Designing a nanobody against the human CSF-1 receptor

The nanobody covers a face of beta strands and adjoining loops on an Ig-like C2-type domain of the human macrophage colony-stimulating factor 1 receptor. This surface mixes hydrophobic, polar and charged side chains.

Target sequence: AYLNLSSEQNLIQEVTVGEGLNLKVMVEAYPGLQGFNWTYLGPFSDHQPEPKLANATTKDTYRHTFTLSLPRLKPSEAGRYSFLARNPGGWRALTFELTLR

Starting nanobody: QVQLQESGGGLVQAGGSLRLSCAASGSTSDIFVLGWYRQAPGKQRELVAHSILGDDMYYADSVKGRFTISRDNAKNTVYLQMNSLKPEDTAVYYCNAITFRGNFLGKRYWGQGTQVTVSS

Folding the sequences together gives this model.
Amino acid sequence: AYLNLSSEQNLIQEVTVGEGLNLKVMVEAYPGLQGFNWTYLGPFSDHQPEPKLANATTKDTYRHTFTLSLPRLKPSEAGRYSFLARNPGGWRALTFELTLR
Amino acid sequence: QVQLQESGGGLVQAGGSLRLSCAASGSTSDIFVLGWYRQAPGKQRELVAHSILGDDMYYADSVKGRFTISRDNAKNTVYLQMNSLKPEDTAVYYCNAITFRGNFLGKRYWGQGTQVTVSS
């Protein structure tokens, strides 16, 4: 079993309030995913933001791309975001940090 | 439902140490983040440290090298060892948990907080 998470994006990004932002995680998983989630870790809001989530499946076997969209970044949406996935091989997380300019 | 109870706060002189504990109870099997936040009077709540899946540790720059987060999964308890305390560490410290819920965003839970006061 394997579960690998990666991103073409820098995990630490400087971001500007009011701009759109997409975070993308590529997943290679065998066997297939049992579950996944995007989670806001803070610190600037106690509530999970209500982002638009988009998923895409690549043509490769057991490869998927997951996207978190923040179309108009608010100051309370800066901070850390984690993508969590699991399959029979275990749990893996990939964490982005968005710092305000 | 997850309930979090902090303990270990108190008054300590600068340079001293405290160890905070946070016990989680209820539906704890899906907790993937456990951590600590703090809030000083008149300031925004700030992340101090957290542990993702028990092995990915993050520390705020202001506490790095002085504070250590650890986790005892058998007791569903997270600890914050605070050394070399400074007056600016004075705050209410809150335990925080985030649970995994399938394909939905995780749910965040907070403790009631424990006061840490560092005198000069």

All structures and outcomes here are computed predictions, with no binding measurements behind them. Numbering runs sequentially along each chain and follows no antibody scheme. Residues belong to the binder unless marked as the target's. Each variant is built on, and compared with, the best design so far, called the incumbent.

1. Q: What does L53I+G102K, in CDR2 and CDR3, do? A: Predicted binding is unchanged, so the starting design stays. L53 rests against target L84, W91 and R92, whereas I53 keeps only target W91. K102, like the glycine, merely grazes the surface. The wider reach of leucine appears dispensable.

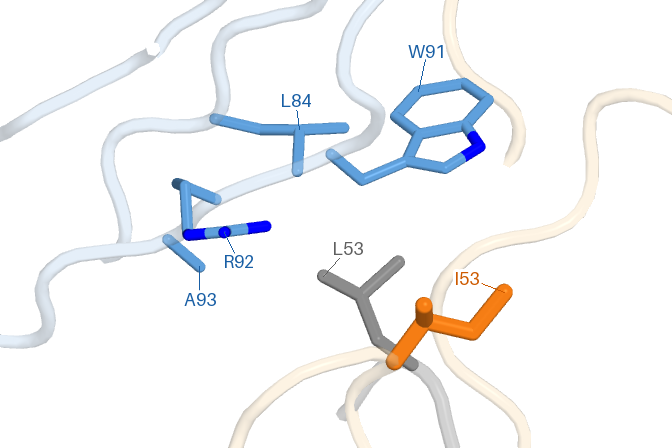
L53I is shown with the old side chain gray, the new one orange, and target L84, W91 and R92 blue. Throughout, dashed lines are the polar contacts of just the one model drawn; the description keeps to bonds found in a majority of the models.

2. Q: How does I52T+D56L, both in CDR2, fare? A: It is predicted to bind more weakly and is dropped. I52 lightly brushes target L41, S82, A93 and T95, while D56 has no steady partner. The variant cannot be placed reliably, so its contacts offer no explanation.

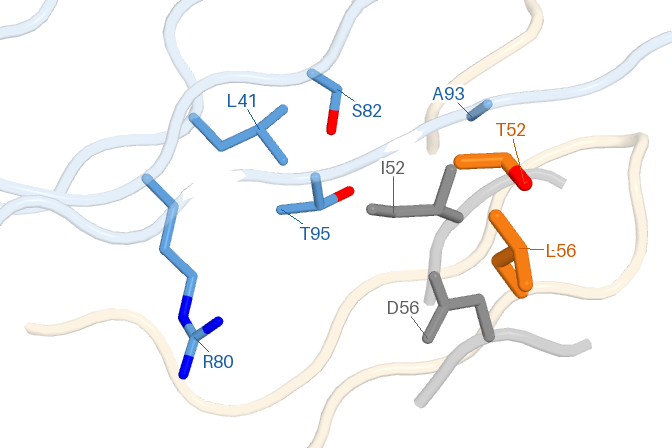
I52T+D56L is shown with target L41, R80, S82 and T95.

3. Q: What follows from Y58H+F100W, in CDR2 and CDR3? A: The prediction is about level, and neither edit is kept. H58 preserves the tyrosine's contact with target R80 and adds a hydrogen bond. W100 trades target F36 and N37 for target R86 and W91, suggesting room for a larger ring.

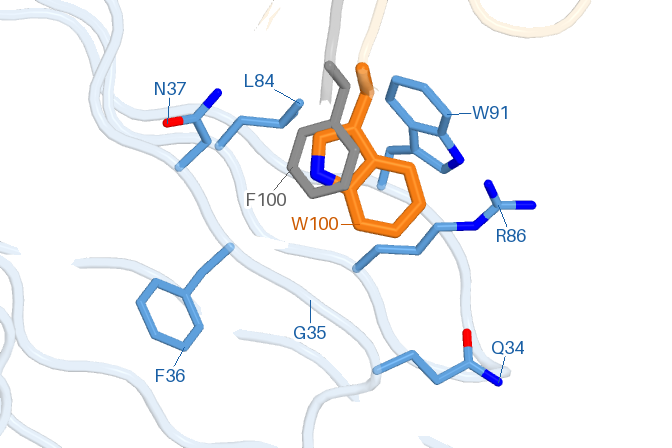
F100W is shown with target G35, L84, R86 and W91.

4. Q: What about F32Y+L53F, in CDR1 and CDR2? A: Predicted binding holds steady, and the incumbent remains. Y32 replaces packing against target T39 with a hydrogen bond, while F53 retains target L84 and W91 but loses target R92. Gains and losses may cancel.

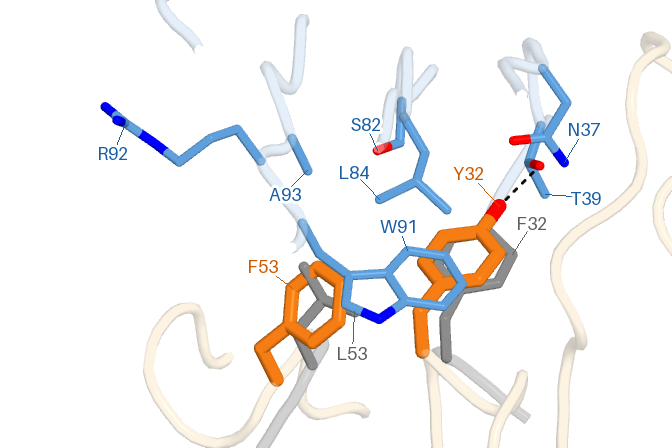
F32Y+L53F is shown with target T39, L84, W91 and R92.

5. Q: How does I52N+R108E, in CDR2 and CDR3, compare? A: It comes out behind in the prediction and is discarded. R108 hydrogen-bonds to the backbone of target Y40 and L41, which a glutamate is ill suited to mimic, and position 52 again turns polar. With no dependable pose for the variant, either cause remains conjecture.

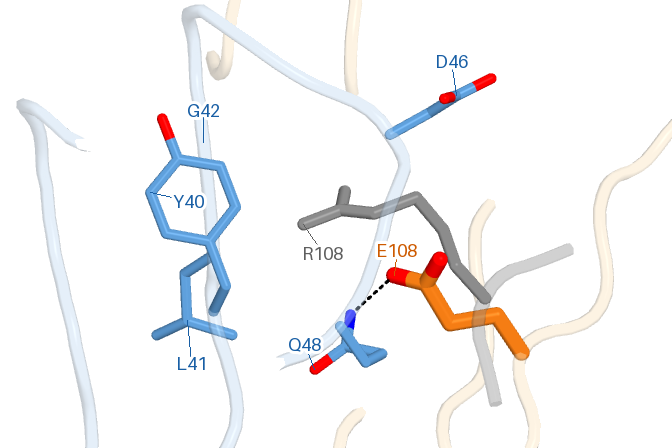
R108E is shown with target Y40, L41 and D46.

6. Q: What is the effect of F32N+F104N, in CDR1 and CDR3? A: Predicted binding is unchanged, so both are set aside. N32 keeps target L84 and exchanges target T39 for W91. N104 lacks the backbone hydrogen bond that F104 makes to target N37. Neither ring seems essential in this pose.

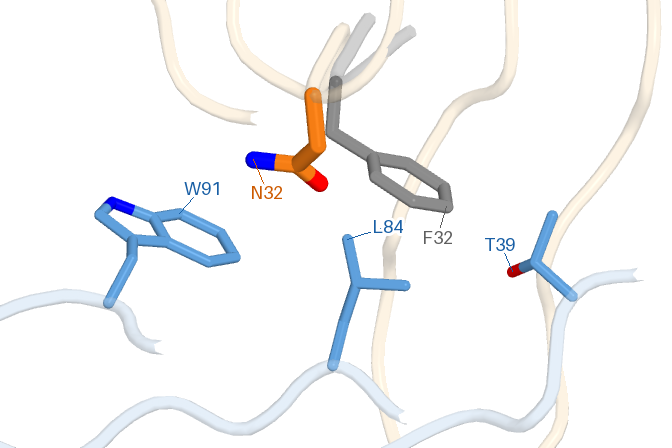
F32N is shown with target T39, L84 and W91.

7. Q: What does I52V+F104M, in CDR2 and CDR3, do? A: Predicted binding is improved, and this becomes the incumbent. V52 skims the same residues as isoleucine, and M104 gives up the backbone bond to target N37. Elsewhere, D56 gains a salt bridge to target R80 and a hydrogen bond to target T95. The benefit may therefore be indirect, and neither edit can claim it alone.

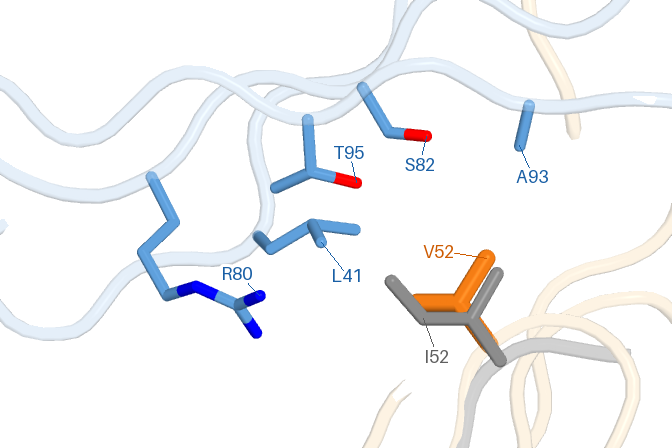
I52V is shown with target L41, R80, S82 and T95.

8. Q: Where does L53V+L105Q, in CDR2 and CDR3, land? A: It ties in the prediction and is not adopted. Q105 reaches target Q48 and P51, where leucine has only glancing contacts nearby. V53 loses target R92 and A93, and D56 loses its bonds to target R80 and T95, perhaps offsetting that gain.

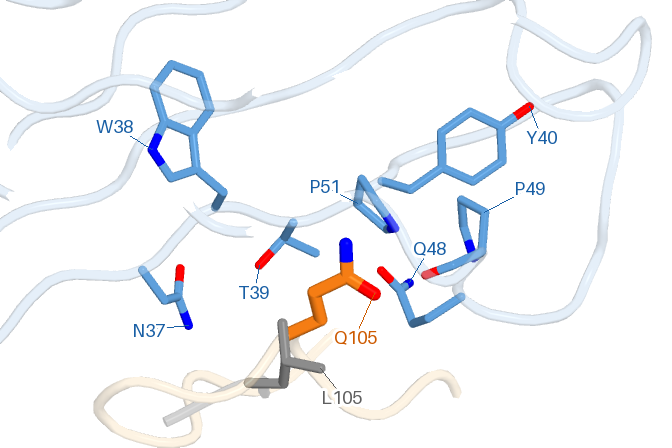
L105Q is shown with target N37, W38, Q48 and P51.

9. Q: What happens with Y58Q+N103F, in CDR2 and CDR3? A: Modelled binding is about the same, leaving the incumbent in place. Q58 adds a hydrogen bond to target R80, and F103 lies against target Q34, G35 and F36 more fully than asparagine. H50, however, stops packing against target R80. Added contacts need not mean a net gain.

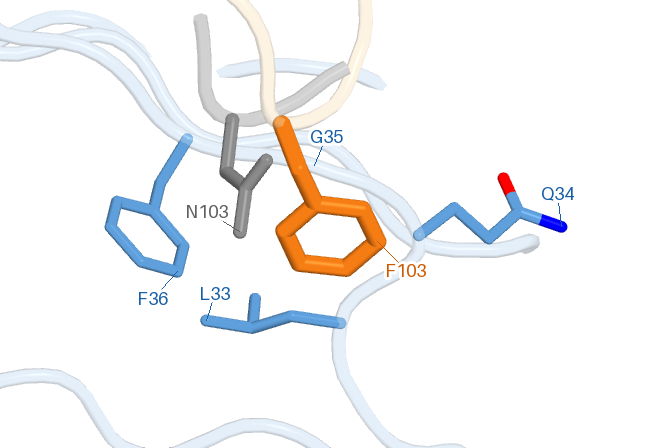
N103F is shown with target Q34, G35 and F36.

10. Q: How does D30F+G106R, in CDR1 and CDR3, fare? A: It is predicted to bind far more tightly and becomes the incumbent. Position 30 exchanges a salt bridge with target R86 for packing against target L84 and W91. Where glycine hardly reaches target N37, R106 hydrogen-bonds to it and lies along target T39 and Q48. The pose shifts, and the G102 backbone now bonds to target R86. Covering the hydrophobic patch and extending a polar side chain may both help, but their shares cannot be separated.

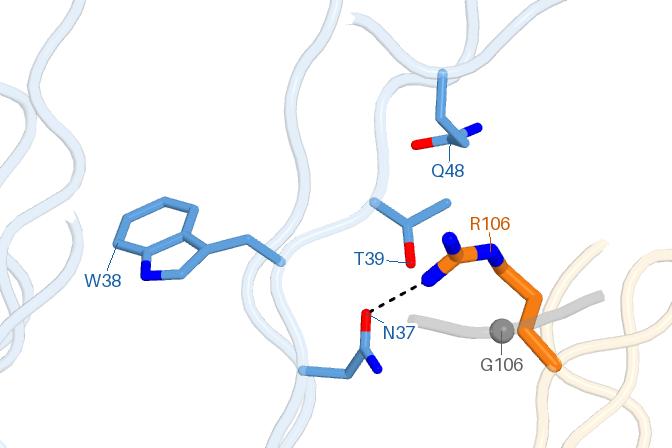
G106R is shown with target N37, T39 and Q48.

11. Q: What follows from F32L+R108P, in CDR1 and CDR3? A: Predicted binding is sharply reduced, so the pair is dropped. F32 spans target T39, S82, L84 and A93, but L32 meets only target W91 in a shifted pose. Position 108 moves from grazing target D46 to contacting target Q48, and F30 loses target L84. Proline's constrained backbone may reshape CDR3.

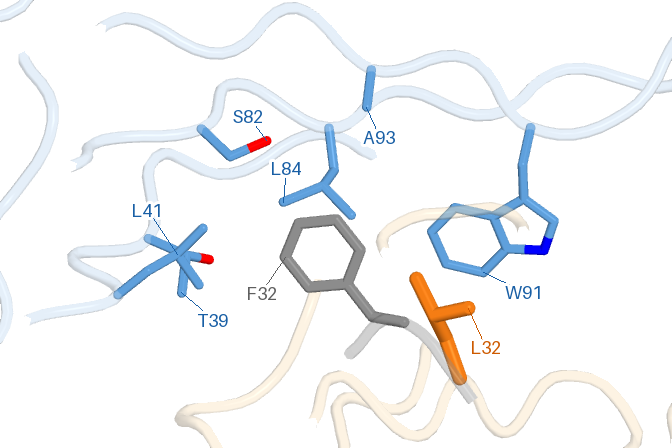
F32L is shown with target T39, S82, L84, W91 and A93.

12. Q: What about F32M+I98H, in CDR1 and CDR3? A: It falls far behind in the prediction and is rejected. M32 keeps target L84 and picks up target W91, but leaves the ring's other partners. H98 presses closer than isoleucine to target T39 and L41. The binder shifts, separating F30 from target L84 and breaking the G102 bond to target R86, which may explain the cost.

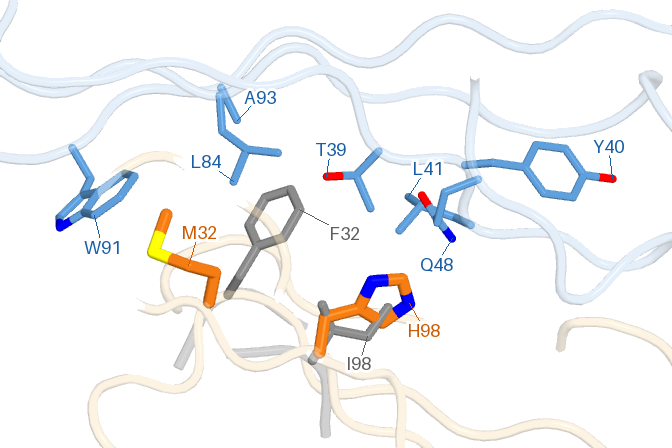
F32M+I98H is shown with target T39, L41, L84 and W91.

13. Q: What does H50R+L53Y, both in CDR2, do? A: It is predicted to impair binding greatly, and the incumbent stands. R50 and Y53 gain hydrogen bonds to the backbone of target L41 and W91, respectively. However, target R80 loses both its hydrogen bond with H50 and its salt bridge with D56. Placing arginine near another arginine is plausibly unfavorable.

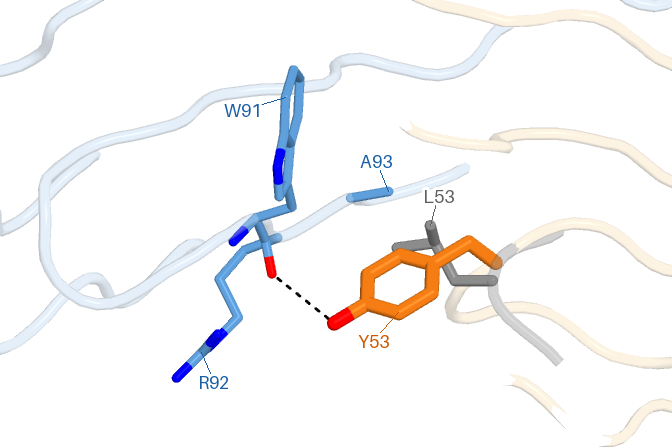
L53Y is shown with target W91, R92 and A93.

14. Q: How does F32L+R108D, in CDR1 and CDR3, compare? A: It comes out ahead in the prediction and takes over as incumbent. L32 only brushes the surface that phenylalanine covers, and D108 has no steady partner. M104 gains packing and a backbone hydrogen bond with target N37, while R106 loses its bond there. Variant 11 differs only at position 108, so aspartate suits this background far better than proline, though the edited residues' contacts do not explain the gain.

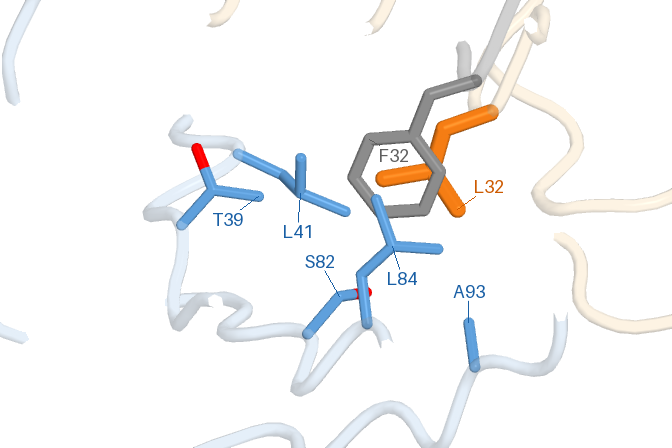
F32L is shown with target T39, L41, S82, L84 and A93.

15. Q: What is the effect of F30Y+F100V, in CDR1 and CDR3? A: The variant is predicted to bind much more weakly and is discarded. Both phenylalanines sit against target L84 and W91. Y30 leaves that patch and just grazes target R86, while the smaller V100 loses target T39 and W91. The patch may disfavor an added hydroxyl, reduced coverage, or both.

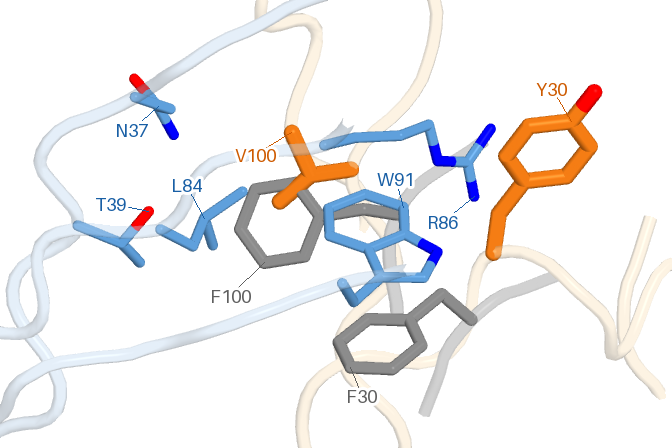
F30Y+F100V is shown with target T39, L84, R86 and W91.

16. Q: What happens with T28I+L34M, both in CDR1? A: Predicted binding is unchanged, and neither edit carries forward. Neither position has a steady target contact before or after, which fits the neutral result.

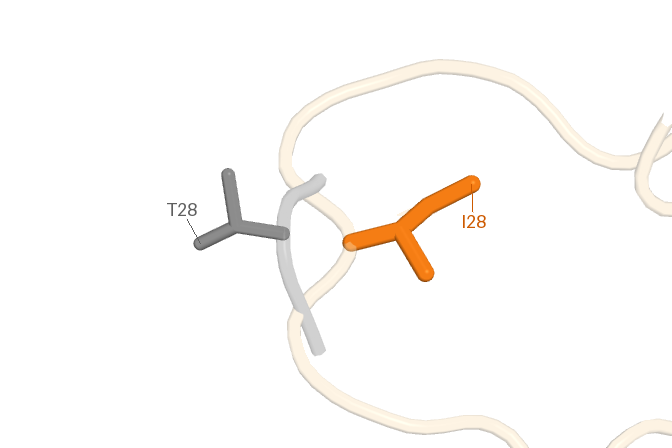
T28I is shown with no target residue close enough to draw.

17. Q: Where does L32Y+F100R, in CDR1 and CDR3, land? A: Predicted binding is greatly reduced, so the incumbent stays. Y32 packs more closely than leucine and hydrogen-bonds to target S82, while R100 bonds to target T39. Yet R100 brings charge against target L84 and W91, F30 loses target L84, and G102 and M104 lose their backbone bonds. These costs probably outweigh the new bonds.

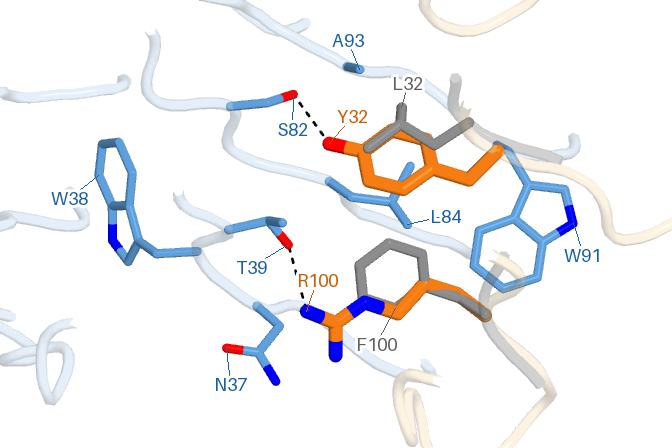
L32Y+F100R is shown with target T39, S82, L84 and W91.

18. Q: What about V52F+R101N, in CDR2 and CDR3? A: The pair is predicted to impair binding and is dropped. F52 presses against target L41 and R80, which valine only skims, and H50 loses its packing against target R80. Position 101 grazes target W91 either way, so crowding by the ring is a plausible but unproven cause.

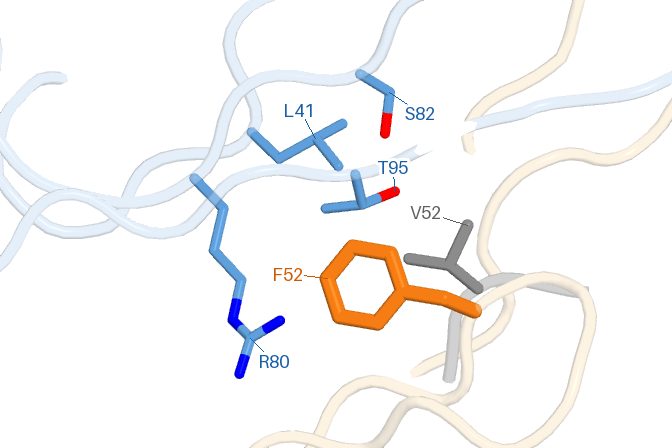
V52F is shown with target L41, R80, S82 and T95.

19. Q: How does F30I+V33T, both in CDR1, fare? A: It trails in the prediction and is not kept. I30 holds target W91 but loses target L84. T33 meets target L41 as valine does, though with a more polar side chain. Either edit could lessen hydrophobic coverage.

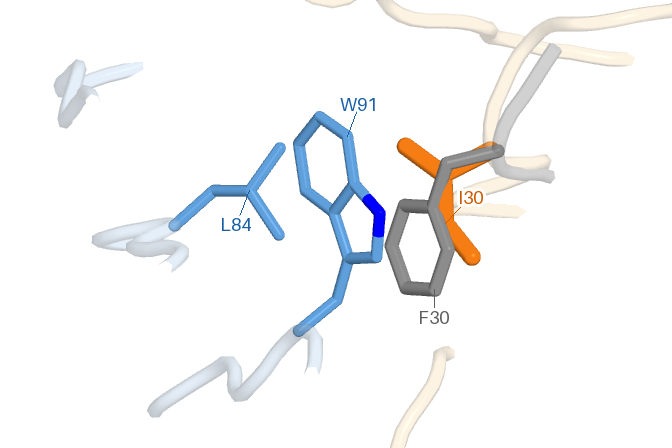
F30I is shown with target L84 and W91.

The best design overall is variant 14, which carries D30F+F32L+I52V+F104M+G106R+R108D. It is predicted to bind far more tightly than the starting nanobody, and its interface is modelled with confidence.

Final sequence: QVQLQESGGGLVQAGGSLRLSCAASGSTSFILVLGWYRQAPGKQRELVAHSVLGDDMYYADSVKGRFTISRDNAKNTVYLQMNSLKPEDTAVYYCNAITFRGNMLRKDYWGQGTQVTVSS

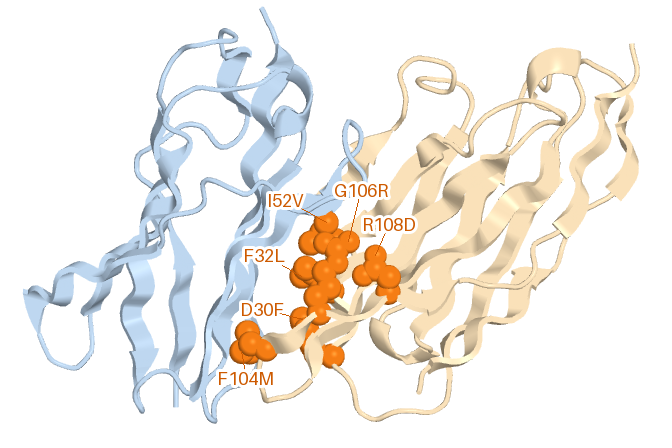
The final complex has the target pale blue, the binder pale orange, and side chains that differ from the start as orange spheres.

The predictions favor nonpolar rings over target L84 and W91, supplied by F30 and F100, with flexible M104 alongside. V33 and H50 cover target L41, while framework L47 and CDR2 Y58 meet target P43. Around target R80, they favor an acidic D56, a hydrogen-bonding H50 and a small aliphatic residue at position 52. CDR3 adds polar anchors: the long R106 side chain bonds to target T39 and the backbone of target Y40, and the G102 and M104 backbones bond to target R86 and N37, respectively.

Because the edits come in pairs, most cautions about single positions are inferences. The predictions disfavor variants with tyrosine or isoleucine at 30, valine or arginine at 100, arginine at 50, polar or bulky residues at 52, or proline at 108. They favor preserving hydrophobic coverage and the existing polar anchors over adding hydrogen bonds at their expense.